A leucine on one strand of the target, a PRC-barrel domain containing protein from an unclassified Jatrophihabitans, touches all three CDR loops of the nanobody we start from. The structures and binding changes here all come from a model's predictions, and none has been measured.

Target: MDAADLTCELIGRDVLDAAGQRLGRVDSLYRDFDTPDLAFAAVAMIRRGWRRLVFVPLAGATLGEASVMLRCGALLARRAPQVRPGCGLPVEREADLYRHYDIAYRPRERGAARLLTVGQGKHRR

Starting nanobody: QVQLVESGGGLVQAGGSLRLSCAASGSNFRILQMGWYRQAPGKQRELVAAILIGVSPNYADSVKGRFTLSRDNAKNTVYLQMNSLKPEDTAVYYCNVESRRSYWGQGTQVTVSS

Predicted starting complex, target first:
């Protein structure tokens, strides 16, 4: 069983902030083009009555029995870039996402996306 | 099912080093996270260091730069190298493995004398 298969087991888990506050559930996972490591999760939340995917960093995240615990706090995460379900993060919004979390961003040539989907869809079955 | 065998604790002088190890028995391919927590008397158990599959290691701020977590996947073993030990590092250290369930070692005492 390779690492990609194991990372898919994170999808659908509850996501908690550094203080244990629940944000939502893992919808999908992303890596940065330059690294095999997971960089962000898209977390499914309800915002003002609508489903939204909010992007949160996975650097330093830990796993509890039924949850993923982030290093960042809920207030920071809830103000992060968000998209409608079924939409990926548009490439032009990547710089804002990285800047929101104080992560250095280097645009790819020809407008190519830096964030690559690693896993999704298993929870839709 | 996962069983955990911890070793490496003990008494050490401040400034010294210890290396903890934790060997997990079970399926290598189903272990999602390995790490260490610690608990001092009268305090809550706190994360020391953990490696989640596909994610860079997480260290408590109080141990960054002094402790190094490493994982030997062939042996299902995690190591915690503890350098520049301080009396405030004195605690029972617990190996933790996350799979479909949480698994905990019985704990090993680390005592740092001044």

Residues are numbered sequentially along each chain, without an antibody numbering scheme. That leucine is target Leu63. Mutations always belong to the binder, and each variant is compared with the parent sequence, the best design up to that point.

## Variant 1: Asn58Ser

Binder Asn58, in CDR2, rests against target Gly60, Thr62 and Arg71, hydrogen bonding to the Gly60 backbone and to Arg71. Compared with the parent sequence, Asn58Ser produces tighter predicted binding and is carried forward. Serine keeps both hydrogen bonds, and binder Val55 gains contact with target Ala61. A shorter side chain may let the loop settle closer.

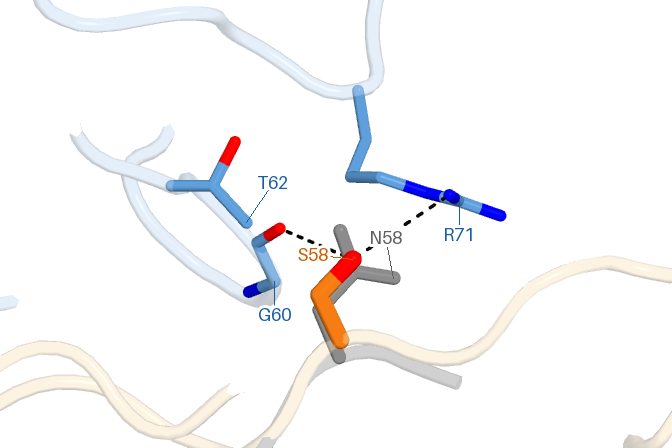
Asn58Ser beside target Gly60, Thr62 and Arg71, with the old side chain gray, the new one orange and target residues blue. Dashes in these pictures mark polar contacts in a single prediction; some don't hold up in repeat predictions, and the text doesn't count them.

## Variant 2: Val55Gly

Binder Val55, in CDR2, sits among target loop residues Leu38, Leu58, Ala59, Gly60 and Ala61. Were the binder to take on Val55Gly, the predicted result would be a large loss of binding. The model cannot place this variant reliably. Removing the side chain probably leaves a nonpolar pocket empty.

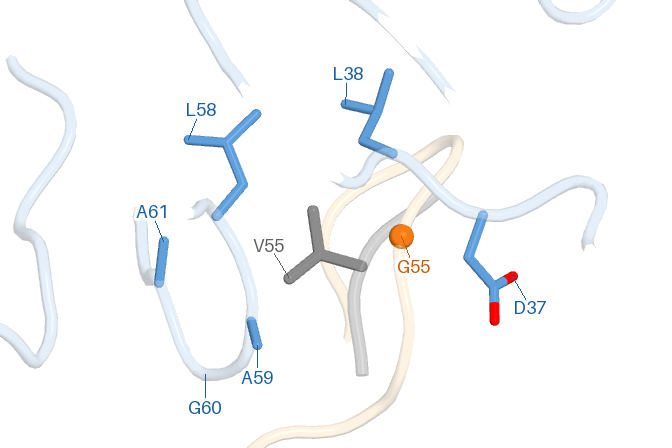
Val55Gly with target Asp37, Leu38 and Leu58 through Ala61.

## Variant 3: Val55Trp

Val55Trp puts the largest side chain in place of the same valine, between target Leu38 and Leu58 through Ala61. When it is introduced, predicted binding declines steeply. Again no trustworthy complex emerges, and the indole ring is probably too big for the pocket.

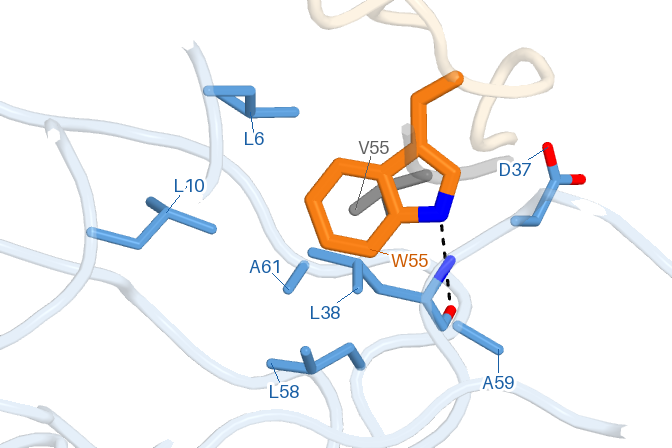
Val55Trp with target Leu6, Leu10, Leu38, Leu58 and nearby residues.

## Variant 4: Ile53Ala

Binder Ile53, in CDR2, leans on Leu6 of a target helix. The Ile53Ala variant is predicted to bind less strongly than the parent sequence. Alanine only grazes target Met1 and Leu6, so it likely buries too little hydrophobic surface.

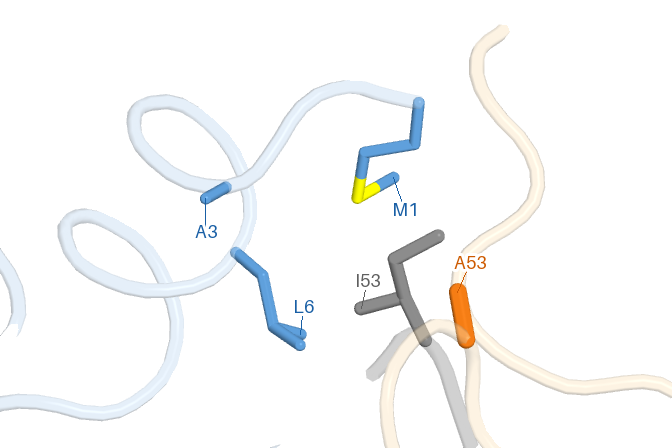
Ile53Ala with target Met1, Ala3 and Leu6.

## Variant 5: Gln33Ile

Binder Gln33, in CDR1, lies against target Thr62 and Leu63 and hydrogen bonds to the Leu63 backbone. With Gln33Ile, the binder is expected to bind far less avidly. Its placement becomes uncertain. Isoleucine's side chain cannot hydrogen bond, which may leave a covered backbone group without a partner.

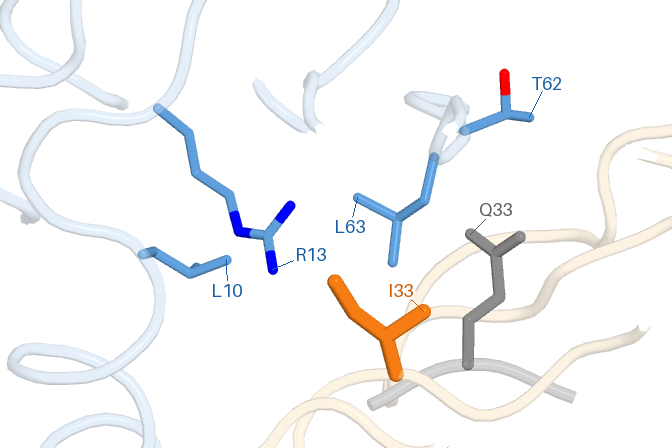
Gln33Ile with target Leu10, Arg13, Thr62 and Leu63.

## Variant 6: Ser58Val

Binder Ser58 hydrogen bonds to the target's Gly60 backbone and Arg71. Against the parent sequence, Ser58Val produces looser predicted binding. Valine touches target Gly60 and Thr62 but makes neither bond, while binder Leu52 and Val55 lose contacts. Its branched bulk may nudge CDR2 out of place.

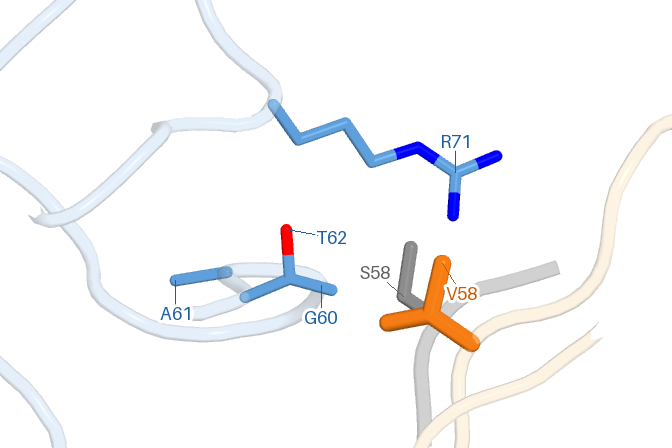
Ser58Val with target Gly60, Ala61, Thr62 and Arg71.

## Variant 7: Leu52Ile/Ser58Thr

Binder Leu52, in CDR2, covers target Ala61, Thr62 and Leu63, while Ser58 bonds to target Gly60 and Arg71. Adopting Leu52Ile/Ser58Thr would bring a large predicted loss of binding. Isoleucine adds target Leu6, and threonine bonds to the target's Gly60 and Ala61 backbone but releases Arg71. Binder Ile53 and Val55 lose contacts. Both new side chains branch near the backbone and may distort the loop, though their effects cannot be separated.

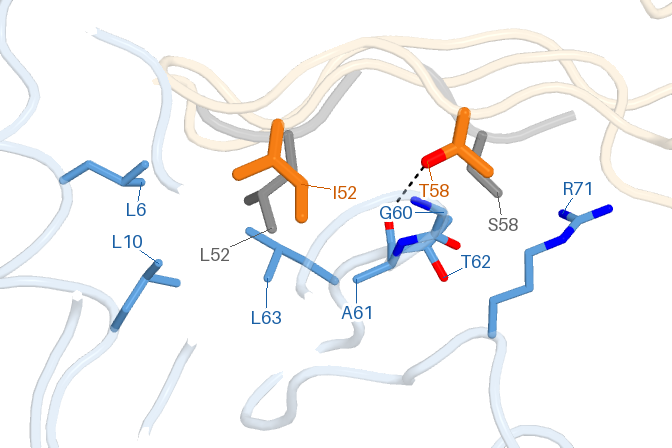
Leu52Ile/Ser58Thr with target Leu6, Leu10, Gly60 through Leu63 and Arg71.

## Variant 8: Leu52Gln

Leu52Gln alone changes the leucine covering target Ala61 through Leu63. When it enters the parent sequence, predicted binding falls sharply. The model finds no dependable arrangement, plausibly because a polar amide is costly to bury against target Leu63.

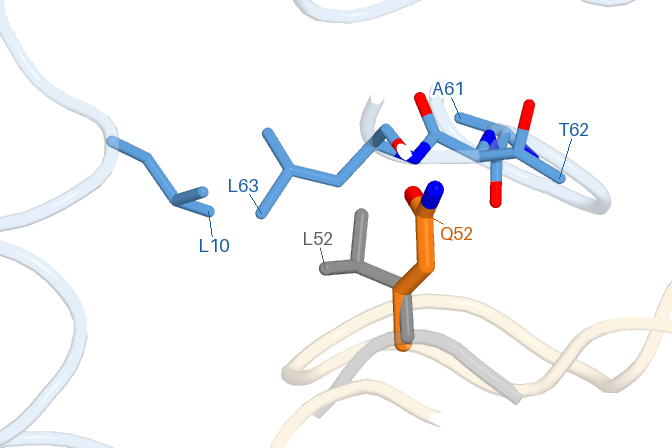
Leu52Gln, laid onto the earlier design's pose, with target Leu10, Ala61, Thr62 and Leu63.

## Variant 9: Leu32Met/Gln33Met

In CDR1, binder Leu32 touches target Glu9 and Leu63, and Gln33 bonds to the Leu63 backbone. The Leu32Met/Gln33Met variant binds less strongly in the prediction. Binder Met32 adds target Leu10, while Met33 keeps glutamine's neighbours without its hydrogen bond. That loss would fit the Gln33Ile result, but either mutation could be responsible.

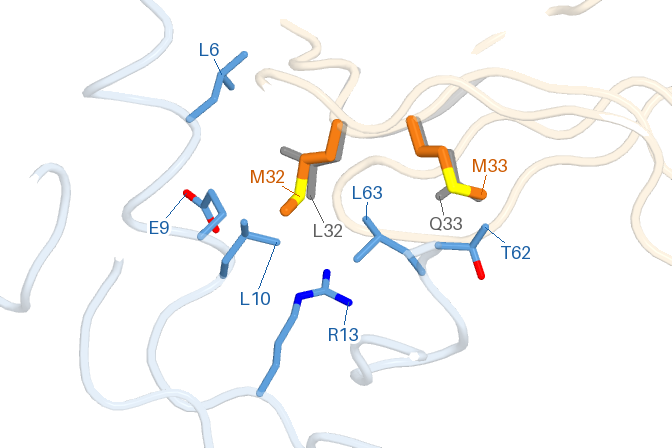
Leu32Met/Gln33Met with target Leu6, Glu9, Leu10, Arg13, Thr62 and Leu63.

## Variant 10: Gly54Ser/Glu98Pro

Binder Gly54, in CDR2, shares a backbone hydrogen bond with target Leu38, and Glu98, in CDR3, brushes target Leu63, Gly64 and Glu65. With Gly54Ser/Glu98Pro, the binder is expected to bind much less avidly. There is no reliable structure to inspect. Proline could disrupt the base of CDR3, but neither mutation is tested alone.

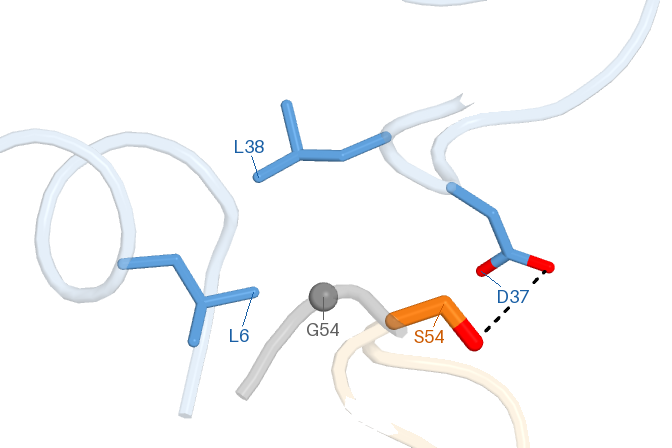
Gly54Ser with target Leu6, Asp37 and Leu38.

## Variant 11: Arg30Phe

Binder Arg30, in CDR1, lies along target Leu6 and Glu9 and forms a salt bridge with the glutamate. Arg30Phe produces tighter predicted binding than the parent sequence and is kept. Phenylalanine touches the same residues without the salt bridge. An exposed ion pair often contributes little, so covering the helix with a ring may be worth more.

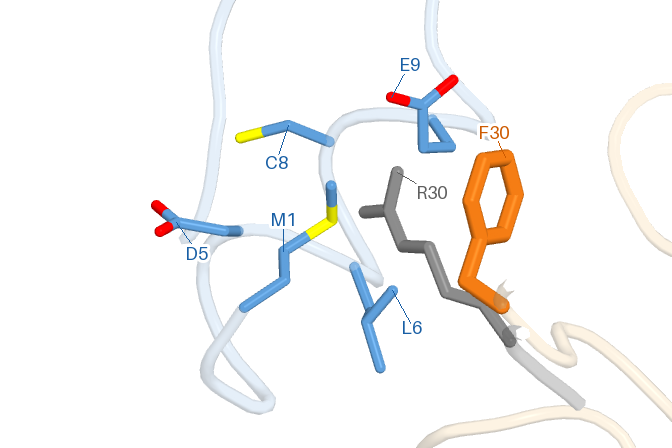
Arg30Phe with target Met1, Asp5, Leu6, Cys8 and Glu9.

## Variant 12: Ala50Ile

Binder Ala50, in CDR2, just reaches target Thr62. Were it to become isoleucine, the result would be a large predicted loss of binding. The model cannot settle on a complex, suggesting that this light contact leaves little room for extra bulk.

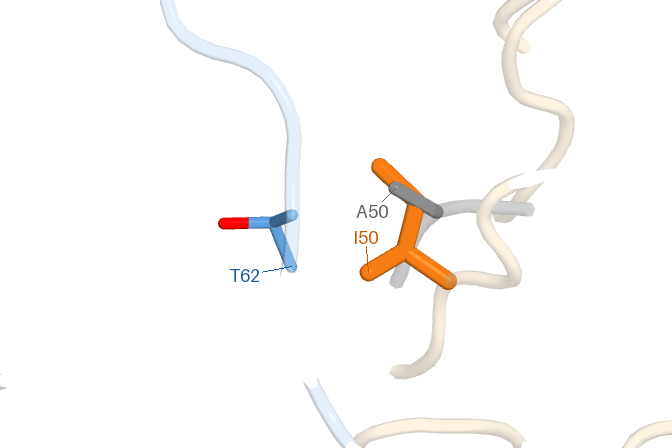
Ala50Ile with target Thr62.

## Variant 13: Ser56Asn

Binder Ser56, in CDR2, hydrogen bonds to target Asp37. When Ser56Asn is introduced, predicted binding holds about steady, and the parent sequence stays. Asparagine only skims target Asp37 and Gly60, so the lost bond probably matters little.

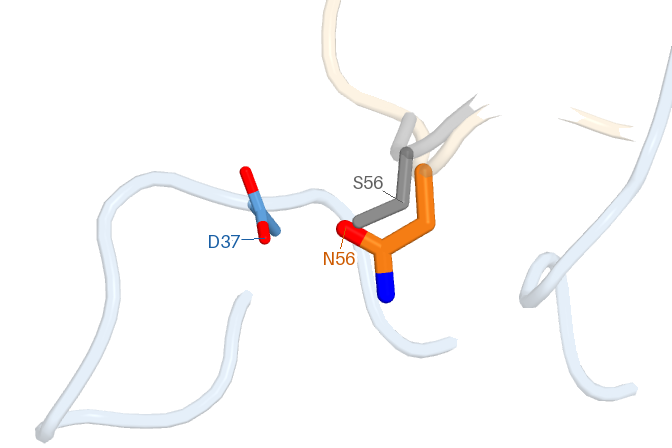
Ser56Asn with target Asp37.

## Variant 14: Glu98Arg

Binder Glu98 rests against target Leu63. The Glu98Arg variant is predicted to bind far less strongly. Arginine still touches that leucine, but binder Phe30 moves from target Leu6 and Glu9 to Met1, and Leu52 loses target Ala61. The contacts suggest a shifted binder without explaining why it shifts.

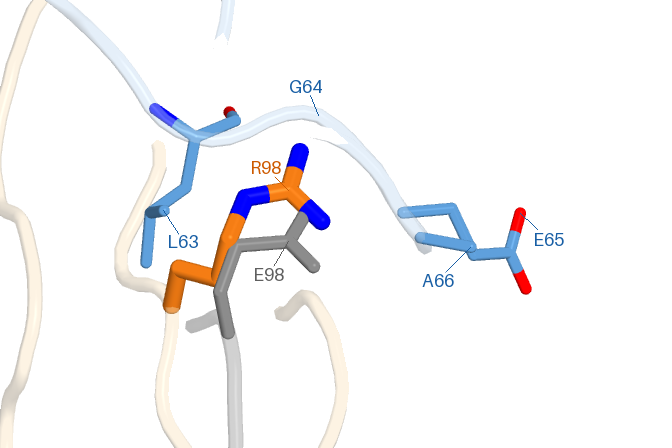
Glu98Arg with target Leu63, Gly64, Glu65 and Ala66.

## Variant 15: Gly54Arg/Ser58Gly

Binder Gly54 holds target Leu38 backbone to backbone, and Ser58 bonds to the target's Gly60 backbone. With Gly54Arg/Ser58Gly, the binder is expected to bind more avidly, and this becomes the parent sequence. Arginine keeps the backbone bond, lies against target Thr7 and Leu38, and bonds to the target's Pro36 backbone, despite the like charge of target Arg31 nearby. Glycine gives up serine's bond, while binder Ala50 closes on target Thr62 and Leu52 reaches target Leu10. Added reach at 54, reduced bulk at 58, or both may account for the gain.

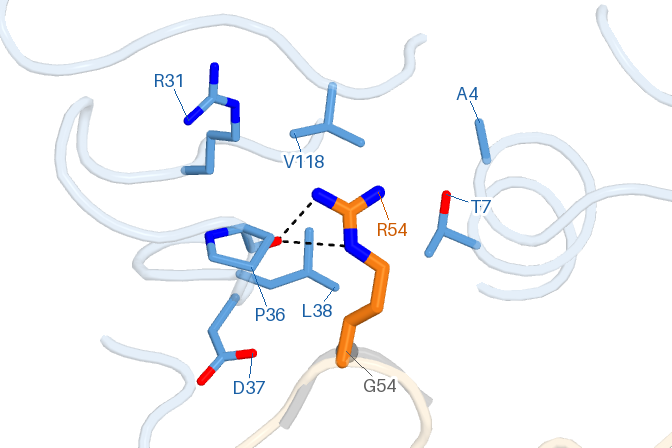
Gly54Arg with target Thr7, Arg31, Pro36, Leu38 and nearby residues.

## Variant 16: Leu52Phe

Binder Leu52 now touches target Leu10, Thr62 and Leu63. Compared with the parent sequence, Leu52Phe produces much looser predicted binding. The ring retains both leucines but loses Thr62, and binder Phe30, Ile53 and Arg54 lose contacts with the target's Leu6 and Thr7. It may wedge the surfaces apart.

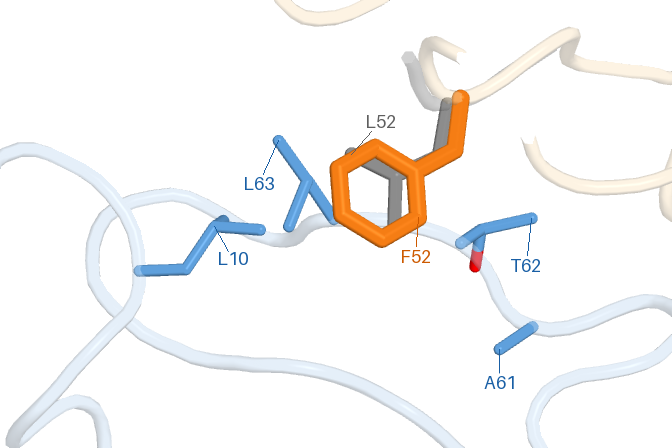
Leu52Phe with target Leu10, Ala61, Thr62 and Leu63.

## Variant 17: Val55Leu

Binder Val55 sits against target Leu38, Ala59, Gly60 and Ala61. Taking on Val55Leu would bring a large predicted loss of binding. Leucine touches only target Leu38 and Leu58, and binder Phe30 and Leu52 lose contacts. Together with glycine and tryptophan, this suggests a pocket closely fitted to valine.

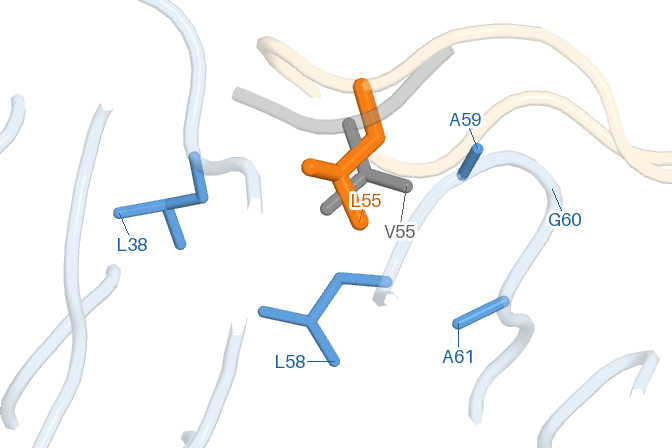
Val55Leu with target Leu38 and Leu58 through Ala61.

## What this target wants

The best design comes from variant 15 and differs from the start by Arg30Phe/Gly54Arg/Asn58Gly. It is predicted to bind far better than the starting nanobody, with a confidently modelled interface.

Final nanobody: QVQLVESGGGLVQAGGSLRLSCAASGSNFFILQMGWYRQAPGKQRELVAAILIRVSPGYADSVKGRFTLSRDNAKNTVYLQMNSLKPEDTAVYYCNVESRRSYWGQGTQVTVSS

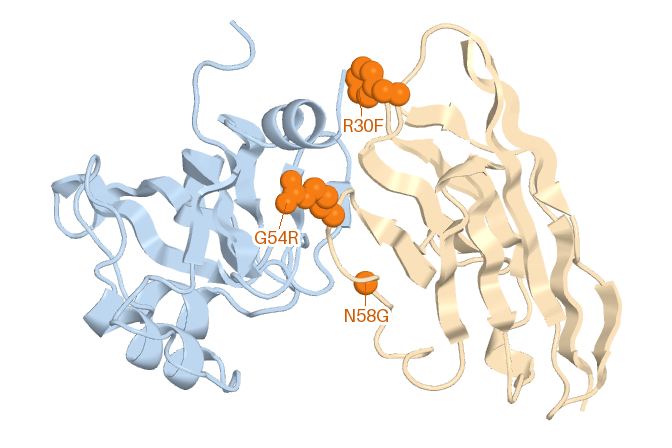
The whole final complex, with the target pale blue, the binder pale orange and side chains that differ from the start as orange spheres.

The predictions favor an interface carried by CDR2 and CDR1, with closely fitted hydrophobic side chains: binder Leu52 against target Leu10, Thr62 and Leu63, Val55 between target Leu38 and Ala59 through Ala61, and Ile53 and Phe30 on target Leu6. They also favor polar side chains that reach the target's backbone, namely Gln33 at target Leu63 and, as tested alongside Gly58, Arg54 at target Pro36. Binder positions 50 and 58 appear to need small residues, while 56 accepts serine or asparagine.

The predictions argue against resizing binder Val55, putting a polar or aromatic residue at 52, trimming Ile53, making 33 nonpolar, adding branched bulk at 50 or 58, and replacing Glu98 with arginine.